The starting design was a nanobody of 112 residues directed at the heat shock protein Hsp20 from Hippea, and it had no well-defined position on that target. All structures were generated by models, and all effects on binding were predicted from those structures rather than measured.

The target, possibly a single domain of the protein: MSQAIREIVRLLLIEKGPLWEPPCDIFEHKGVFTIELEITDLDTNKLSININDGKKITITGVKHKTIFKSSNYLRAERFFGSFKKQLDLPCSVRLKNIDYSDGILKITLIKE

The starting nanobody: EVQLVESGGGLVQAGGSLRLSCVASGISIEYASLAWYRQPPGNERDWVATIGIFNKKYADSVKGRFTVSRDNAKNTLYLQMNSLEPEDTATYYCWDRFDDIWGQGTLVTVSS

Backbone model:
């Protein structure tokens, strides 16, 4: 592996890399909205959820990735580092519950 | 805009206690990841404590003596500091990681 490739991999693995967006599903049942974000290795101490104007949900956080510094990476596609997801809901909501399990961040919201 | 304003600093004798406040505006702190940092005179800022959605973390030097908490109704982050030592002398800052916003700081001086 060339030194230039190692440096590119190192830069992609720095703490302040580009913001990425986790894959997201949103569903509703009887006024309860559920947001599911696919995020492995979430740093649970660096997660923030904000609701603006009662219906604009901003989710920010950090995903860690184990880096094998002595290895030659032949492919490095997995997203890591700081992420941001901004979602609009059809009505005003209040946050009820937040759970993280099996690589899924689950946010439960109730219609106000 | 997001603003953080610290208060509660002052002069206290070793062994004493002090509670710092950080009032936030422009964000709700209820589901935010927030931190306390301190800058001793002539030194760099050091991490003190983080309060996240799921848990709290503390630097080893303050574990058991300091407690971080939040009051959602007042949109205020607290740092309760007990058993203060002269090495706790510093300007204390609160920090919103994802907006990268710092307060102006509040000075704590611990005399022996």
């Amino acid at each position: 592996m060339s030194q230039a490739i190692r440096e590119i991999v190192r830069l992609l693995l720095i703490e302040k890399g580009p913001l990425w967006e986790p894959p997201c599903d949103i569903f509703e049942h009887k006024g309860v909205f559920t947001i599911e974000l696919e995020i492995t290795d979430l740093d649970t101490n660096k997660l923030s959820i904000n609701i603006n104007d009662g219906k604009k949900i901003t989710i920010t956080g950090v995903k860690h990735k184990t880096i094998f510094k002595s290895s030659n990476y032949l492919r490095a596609e997995r997203f890591f580092g700081s992420f941001k997801k901004q979602l609009d809901l059809p009505c005003s909501v209040r946050l009820k519950n937040i759970d993280y399990s099996d690589g899924i961040l689950k946010i439960t919201l109730i219609k106000e | 805009e997001v603003q953080l304003v610290e208060s509660g600093g002052g002069l206290v004798q070793a062994g004493g206690s002090l509670r710092l406040s950080c009032v936030a505006s422009g964000i709700s702190i209820e589901y935010a990841s927030l931190a306390w940092y301190r800058q001793p005179p002539g030194n760099e800022r050091d991490w003190v404590a983080t309060i996240g959605i799921f848990n709290k973390k503390y630097a080893d030097s303050v574990k058991g003596r300091f407690t971080v908490s939040r009051d959602n109704a007042k949109n205020t982050l607290y740092l309760q500091m007990n058993s203060l030592e002269p090495e706790d002398t510093a300007t204390y800052y609160c920090w919103d990681r994802f907006d990268d916003i710092w307060g102006q700081g509040t000075l704590v001086t611990v005399s022996s």

Residues are numbered sequentially along each chain, not by an antibody convention. Every mutation was made in the nanobody, and each mutant was built on and compared with the running best.

The first mutant, R97Y, changed an arginine in CDR3 whose contacts could not be assigned without a reliable starting pose. Predicted binding was stronger, and the mutant became the running best. Y97 lay against target K46. An aromatic ring can support the hydrocarbon stem of a lysine, whereas the arginine may have been repelled by its positive charge.

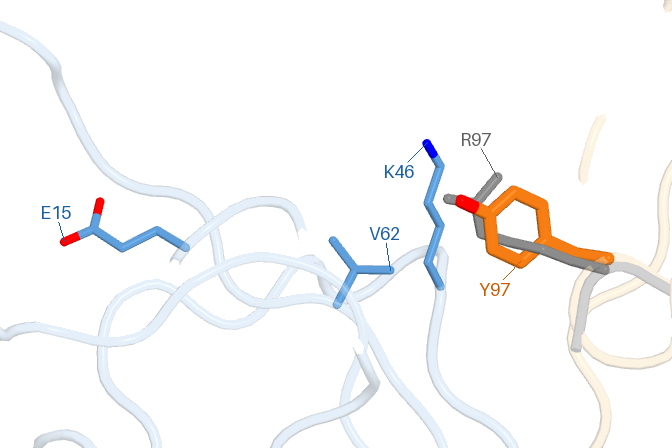
R97Y is shown with target E15, K46 and V62, with the old side chain gray, the new one orange and target residues blue. The close-ups each come from a single predicted structure, whose polar contacts are dashed; the text follows the consensus of the predictions, so the two can differ.

In CDR2, T50 only grazed target N45. The mutation T50P gave a poorer predicted binder that could no longer be placed reliably, and threonine was retained. Proline lacks a backbone NH and restricts the chain, so it may have distorted the start of the loop.

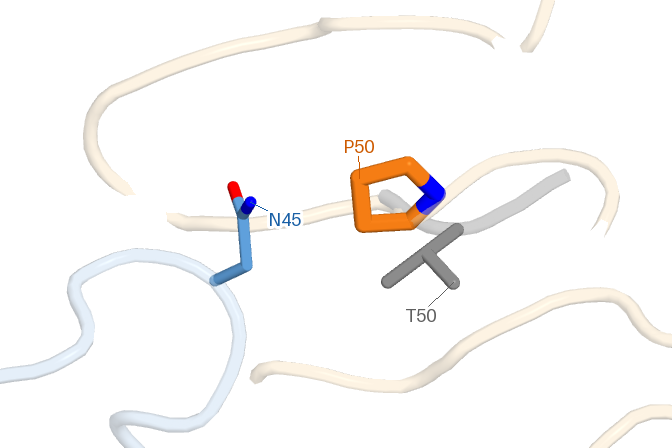
T50P is shown with target N45.

A32L enlarged a CDR1 residue that made faint contact with target L47 and S48. This mutant was a better predicted binder and was carried forward. L32 rested on target S48, while nanobody I27 reached target N50 and nanobody S33 met target K46. Nanobody F98 lost contact with target K46, L47 and G61. These scattered changes suggested that leucine adjusted how the loops sat.

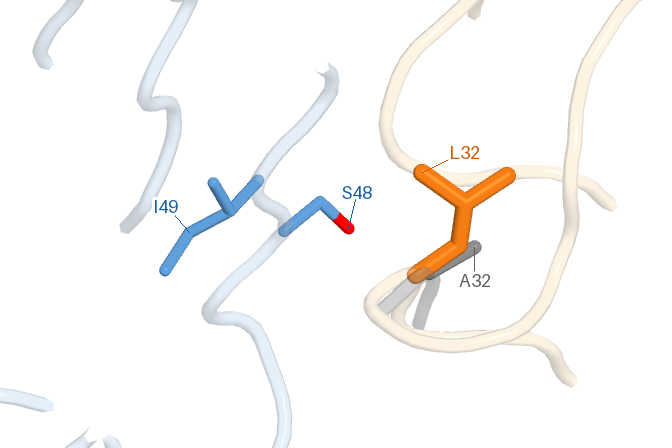
A32L is shown with target S48 and I49.

F54L altered a CDR2 ring that lay across target T44, L47, I98, D99 and Y100. Predicted binding became much weaker, so phenylalanine stayed. The mutant had no dependable pose. Leucine is also hydrophobic, but it was probably too small and the wrong shape to bridge these two segments of the target.

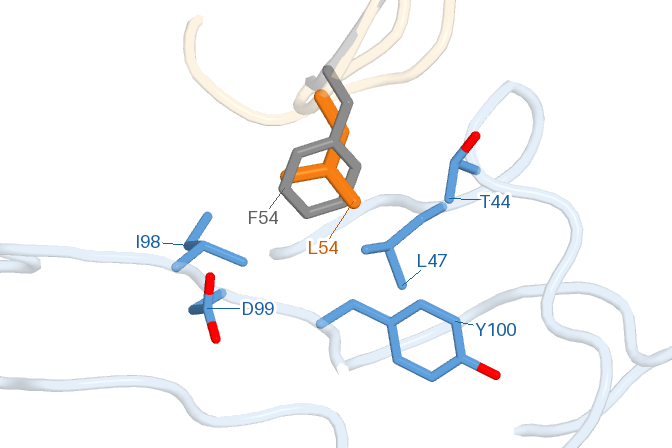
F54L is shown with target T44, L47, I98, D99 and Y100.

S33 in CDR1 hydrogen bonded to the target backbone at N45 and L47, touched target K46, and bonded through its own backbone to target S48. With S33T, predicted binding was stronger, and threonine entered the running best. T33 kept all these interactions except the bond to N45. Nanobody F98 regained target K46, L47 and G61, while nanobody L32 eased away from target S48. The added methyl group may have improved the fit enough to offset the lost bond.

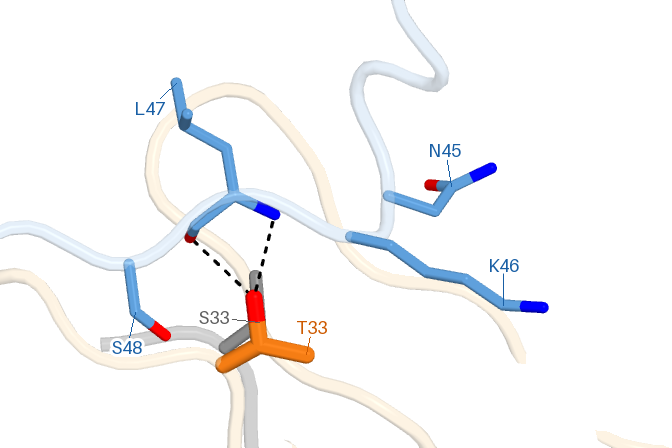
S33T is shown with target N45, K46, L47 and S48.

N55Y replaced a CDR2 asparagine that hydrogen bonded to target T44 and N45. The result was a far poorer predicted binder with no settled pose, and it was discarded. A bulky ring probably could not fit where the short amide had met the target loop.

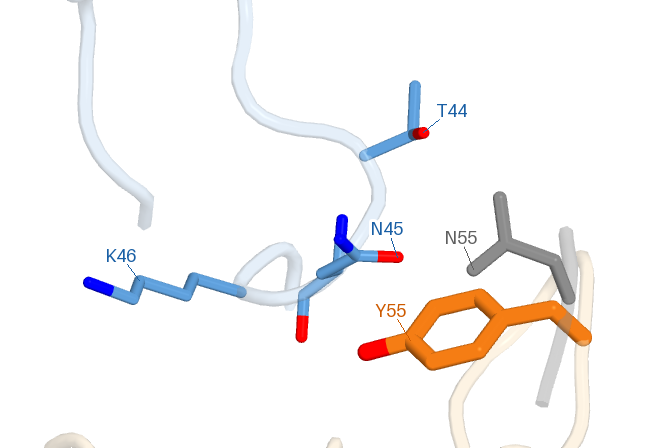
N55Y is shown with target T44, N45 and K46.

Y97D put a negative charge in place of the CDR3 ring resting on target K46. Predicted binding was weaker, and tyrosine remained. D97 hardly reached the lysine, and nanobody F98 shifted from target K46, L47 and G61 toward N50 and T58. An opposite charge on so short a side chain apparently could not replace the broad contact of the ring.

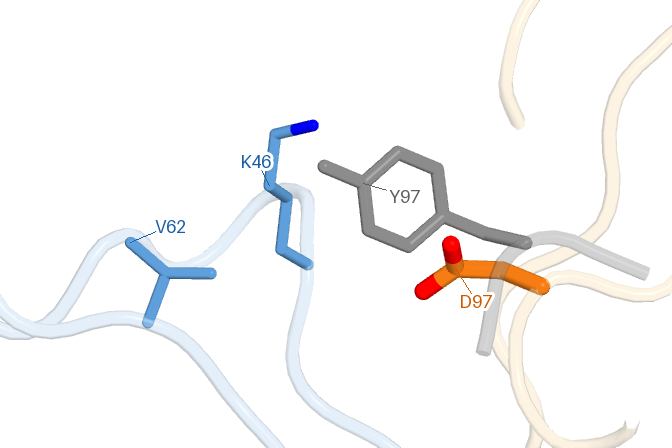
Y97D is shown with target K46 and V62.

The neighboring CDR3 residue, F98, covered target K46, L47, S48, T60, G61 and V62. F98D made predicted binding much weaker and was not kept. No reliable pose remained, probably because aspartate removed a large nonpolar surface and brought a charge that is costly to bury.

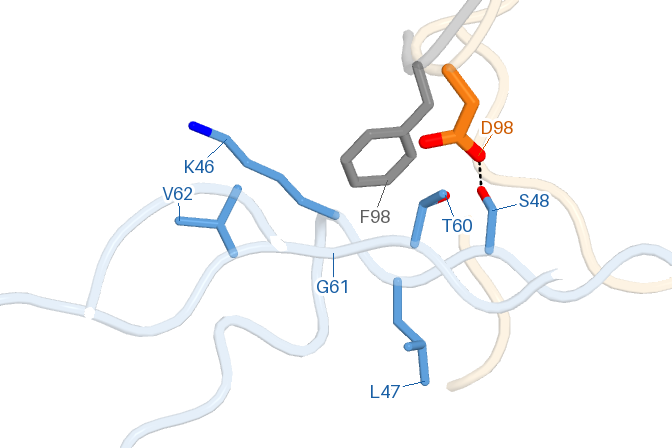
F98D is shown with target K46, L47, S48, T60, G61 and V62.

T33A removed the CDR1 hydroxyl that bonded to the backbone of target L47, from a residue that also contacted target K46 and S48. The mutant was a better predicted binder and took over as the running best. A33 kept the K46 contact and the backbone bond to S48. Nanobody T50 now pressed against target N45, and nanobody F98 exchanged target K46, L47 and G61 for N50 and T58. The hydroxyl was thus dispensable, and the smaller side chain may have let the surrounding residues settle closer.

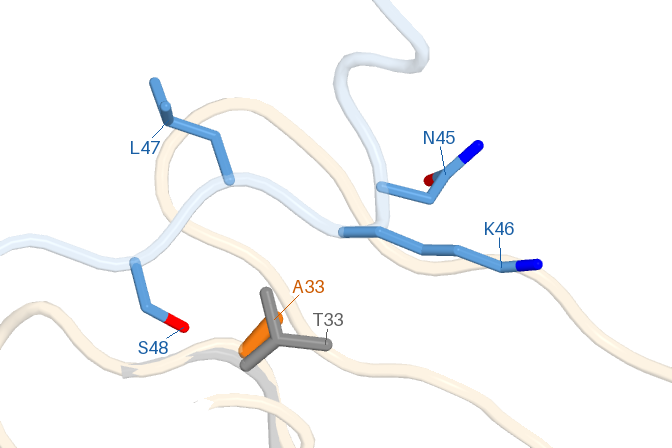
T33A is shown with target N45, K46, L47 and S48.

T50K lengthened the CDR2 residue now lying against target N45 and gave it a positive charge. Predicted binding was far weaker, leaving the running best unchanged. K50 came close to target K46, and repulsion between the two lysines was the likely cause.

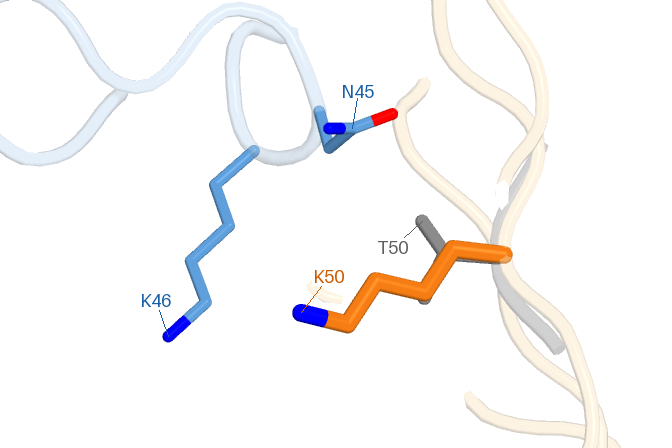
T50K is shown with target N45 and K46.

A33V introduced a branched side chain where CDR1 touched target K46 and bonded to target S48. It produced a much poorer predicted binder, so alanine stayed. V33 kept both interactions and added target L47, and nanobody F98 moved back toward target K46, L47 and G61. However, nanobody T50, F54 and F98 lost target N45, D99 and N50, respectively. Size alone could not explain the result, since threonine is similar in size and had improved on serine. Threonine may have paid for its bulk with a hydrogen bond that valine cannot form.

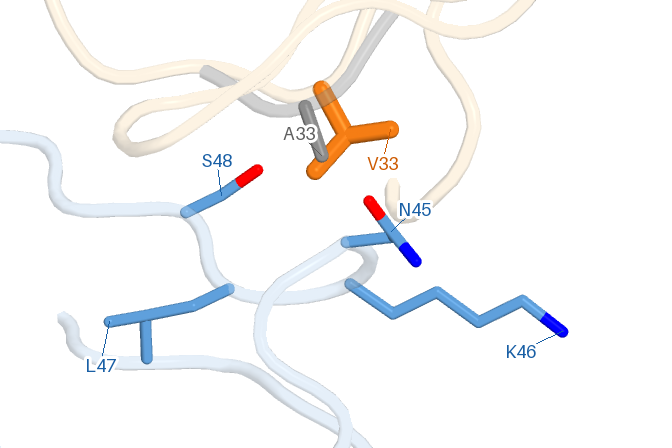
A33V is shown with target N45, K46, L47 and S48.

With Y97P, proline replaced the CDR3 tyrosine lying on target K46. Predicted binding was much weaker, and the mutation was dropped. P97 made no lasting contact with the target. Besides giving up the ring, it may have bent the loop that carried nanobody F98.

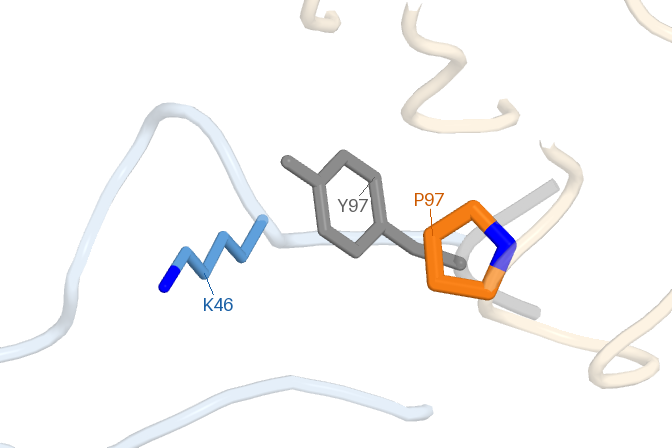
Y97P is shown with target K46.

F54Y added a hydroxyl to the CDR2 ring spanning target T44, L47, I98, D99 and Y100. This was a poorer predicted binder, and phenylalanine was kept. Y54 hydrogen bonded to the backbone of target I98 but packed against that residue alone, and nanobody Y31 lost its own contact with it. Accommodating the hydroxyl probably displaced the ring, trading broad packing for one bond.

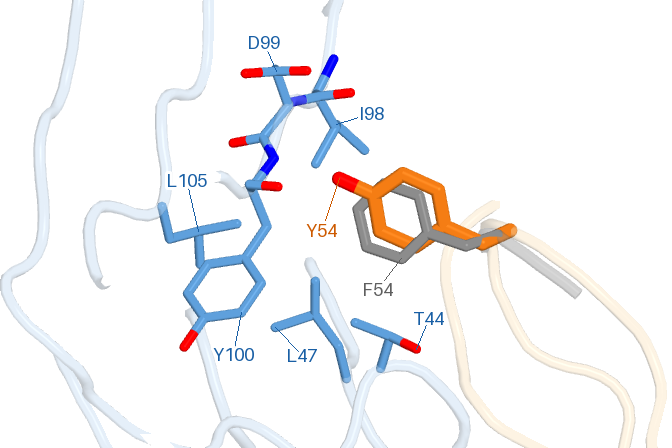
F54Y is shown with target T44, L47, I98, D99, Y100 and L105.

I53V shortened a CDR2 side chain that lay against target L47, I49 and I98. Predicted binding was essentially unchanged, and the running best kept isoleucine. Of those three partners, V53 retained only I98, suggesting that the other two contacts contributed little.

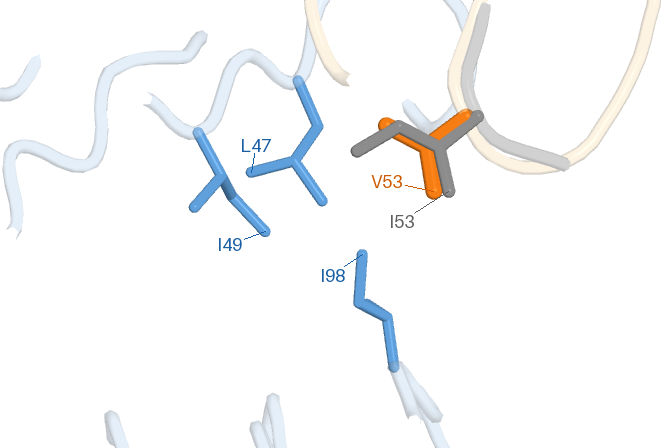
I53V is shown with target L47, I49 and I98.

L32A restored the original alanine at a CDR1 position that now only brushed target L47, S48 and I49. Predicted binding became far weaker, so leucine remained. A32 still grazed L47 and S48, but nanobody I27 and F98 lost target N50, and nanobody T50 lost target N45. A bond from nanobody N55 to target T44 and contacts from nanobody F98 to target K46 and L47 did not compensate. Leucine probably acted by supporting the loops, since it touched so little itself.

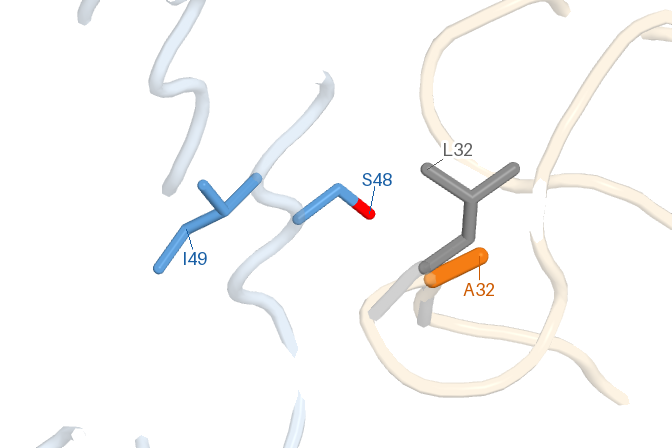
L32A is shown with target S48 and I49.

I53M placed a longer, more flexible side chain at the CDR2 position contacting target L47, I49 and I98. The mutant was a poorer predicted binder and was set aside. M53 kept those partners and added target S48, but nanobody Y31 lost target I98 and nanobody F54 lost target D99. Methionine may have crowded its aromatic neighbors.

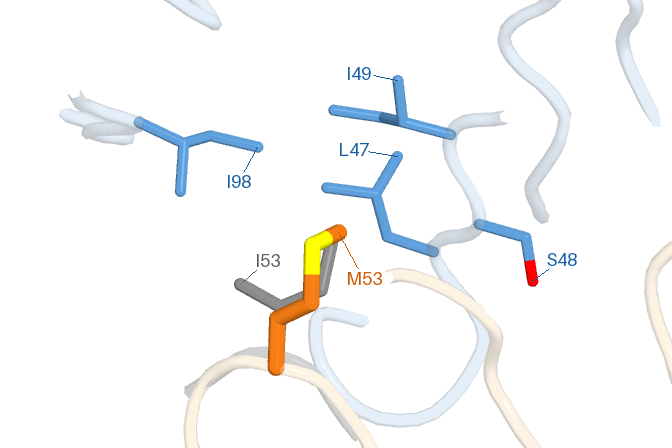
I53M is shown with target L47, S48, I49 and I98.

The best design overall was the one reached with T33A, which differed from the start by A32L+S33A+R97Y. It was a far better predicted binder than the starting nanobody and had a confidently modelled interface.

Its sequence: EVQLVESGGGLVQAGGSLRLSCVASGISIEYLALAWYRQPPGNERDWVATIGIFNKKYADSVKGRFTVSRDNAKNTLYLQMNSLEPEDTATYYCWDYFDDIWGQGTLVTVSS

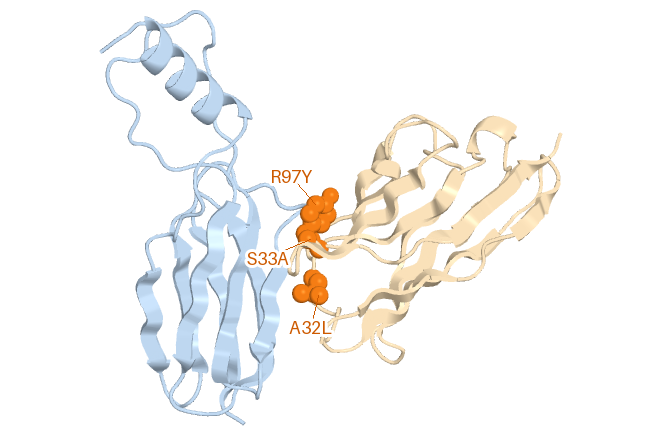
The final complex is shown with the target pale blue, the nanobody pale orange and the side chains that differ from the start as orange spheres.

The predictions favored a binder that covered the target loop from T44 to L47 and the adjoining strands. Nanobody F54 spanned target T44, L47, I98, D99 and Y100, where neither leucine nor tyrosine matched it. Nanobody F98 covered target S48, N50, T58 and T60, and nanobody Y97 supplied a ring for target K46. In CDR1, Y31 paired backbone to backbone with target I49 and also touched target L95 and I98, while I27 met target N50. Nanobody T50 and K57 lay against target N45.

Around these contacts, the predictions preferred leucine at nanobody position 32, alanine at 33, and isoleucine or valine at 53. They disfavored lysine at 50 near target K46, proline at 50 or 97, aspartate at 97 or 98, tyrosine at 55, valine at 33 and methionine at 53. An extra contact or hydrogen bond did not improve predicted binding when it came at the expense of the surrounding packing.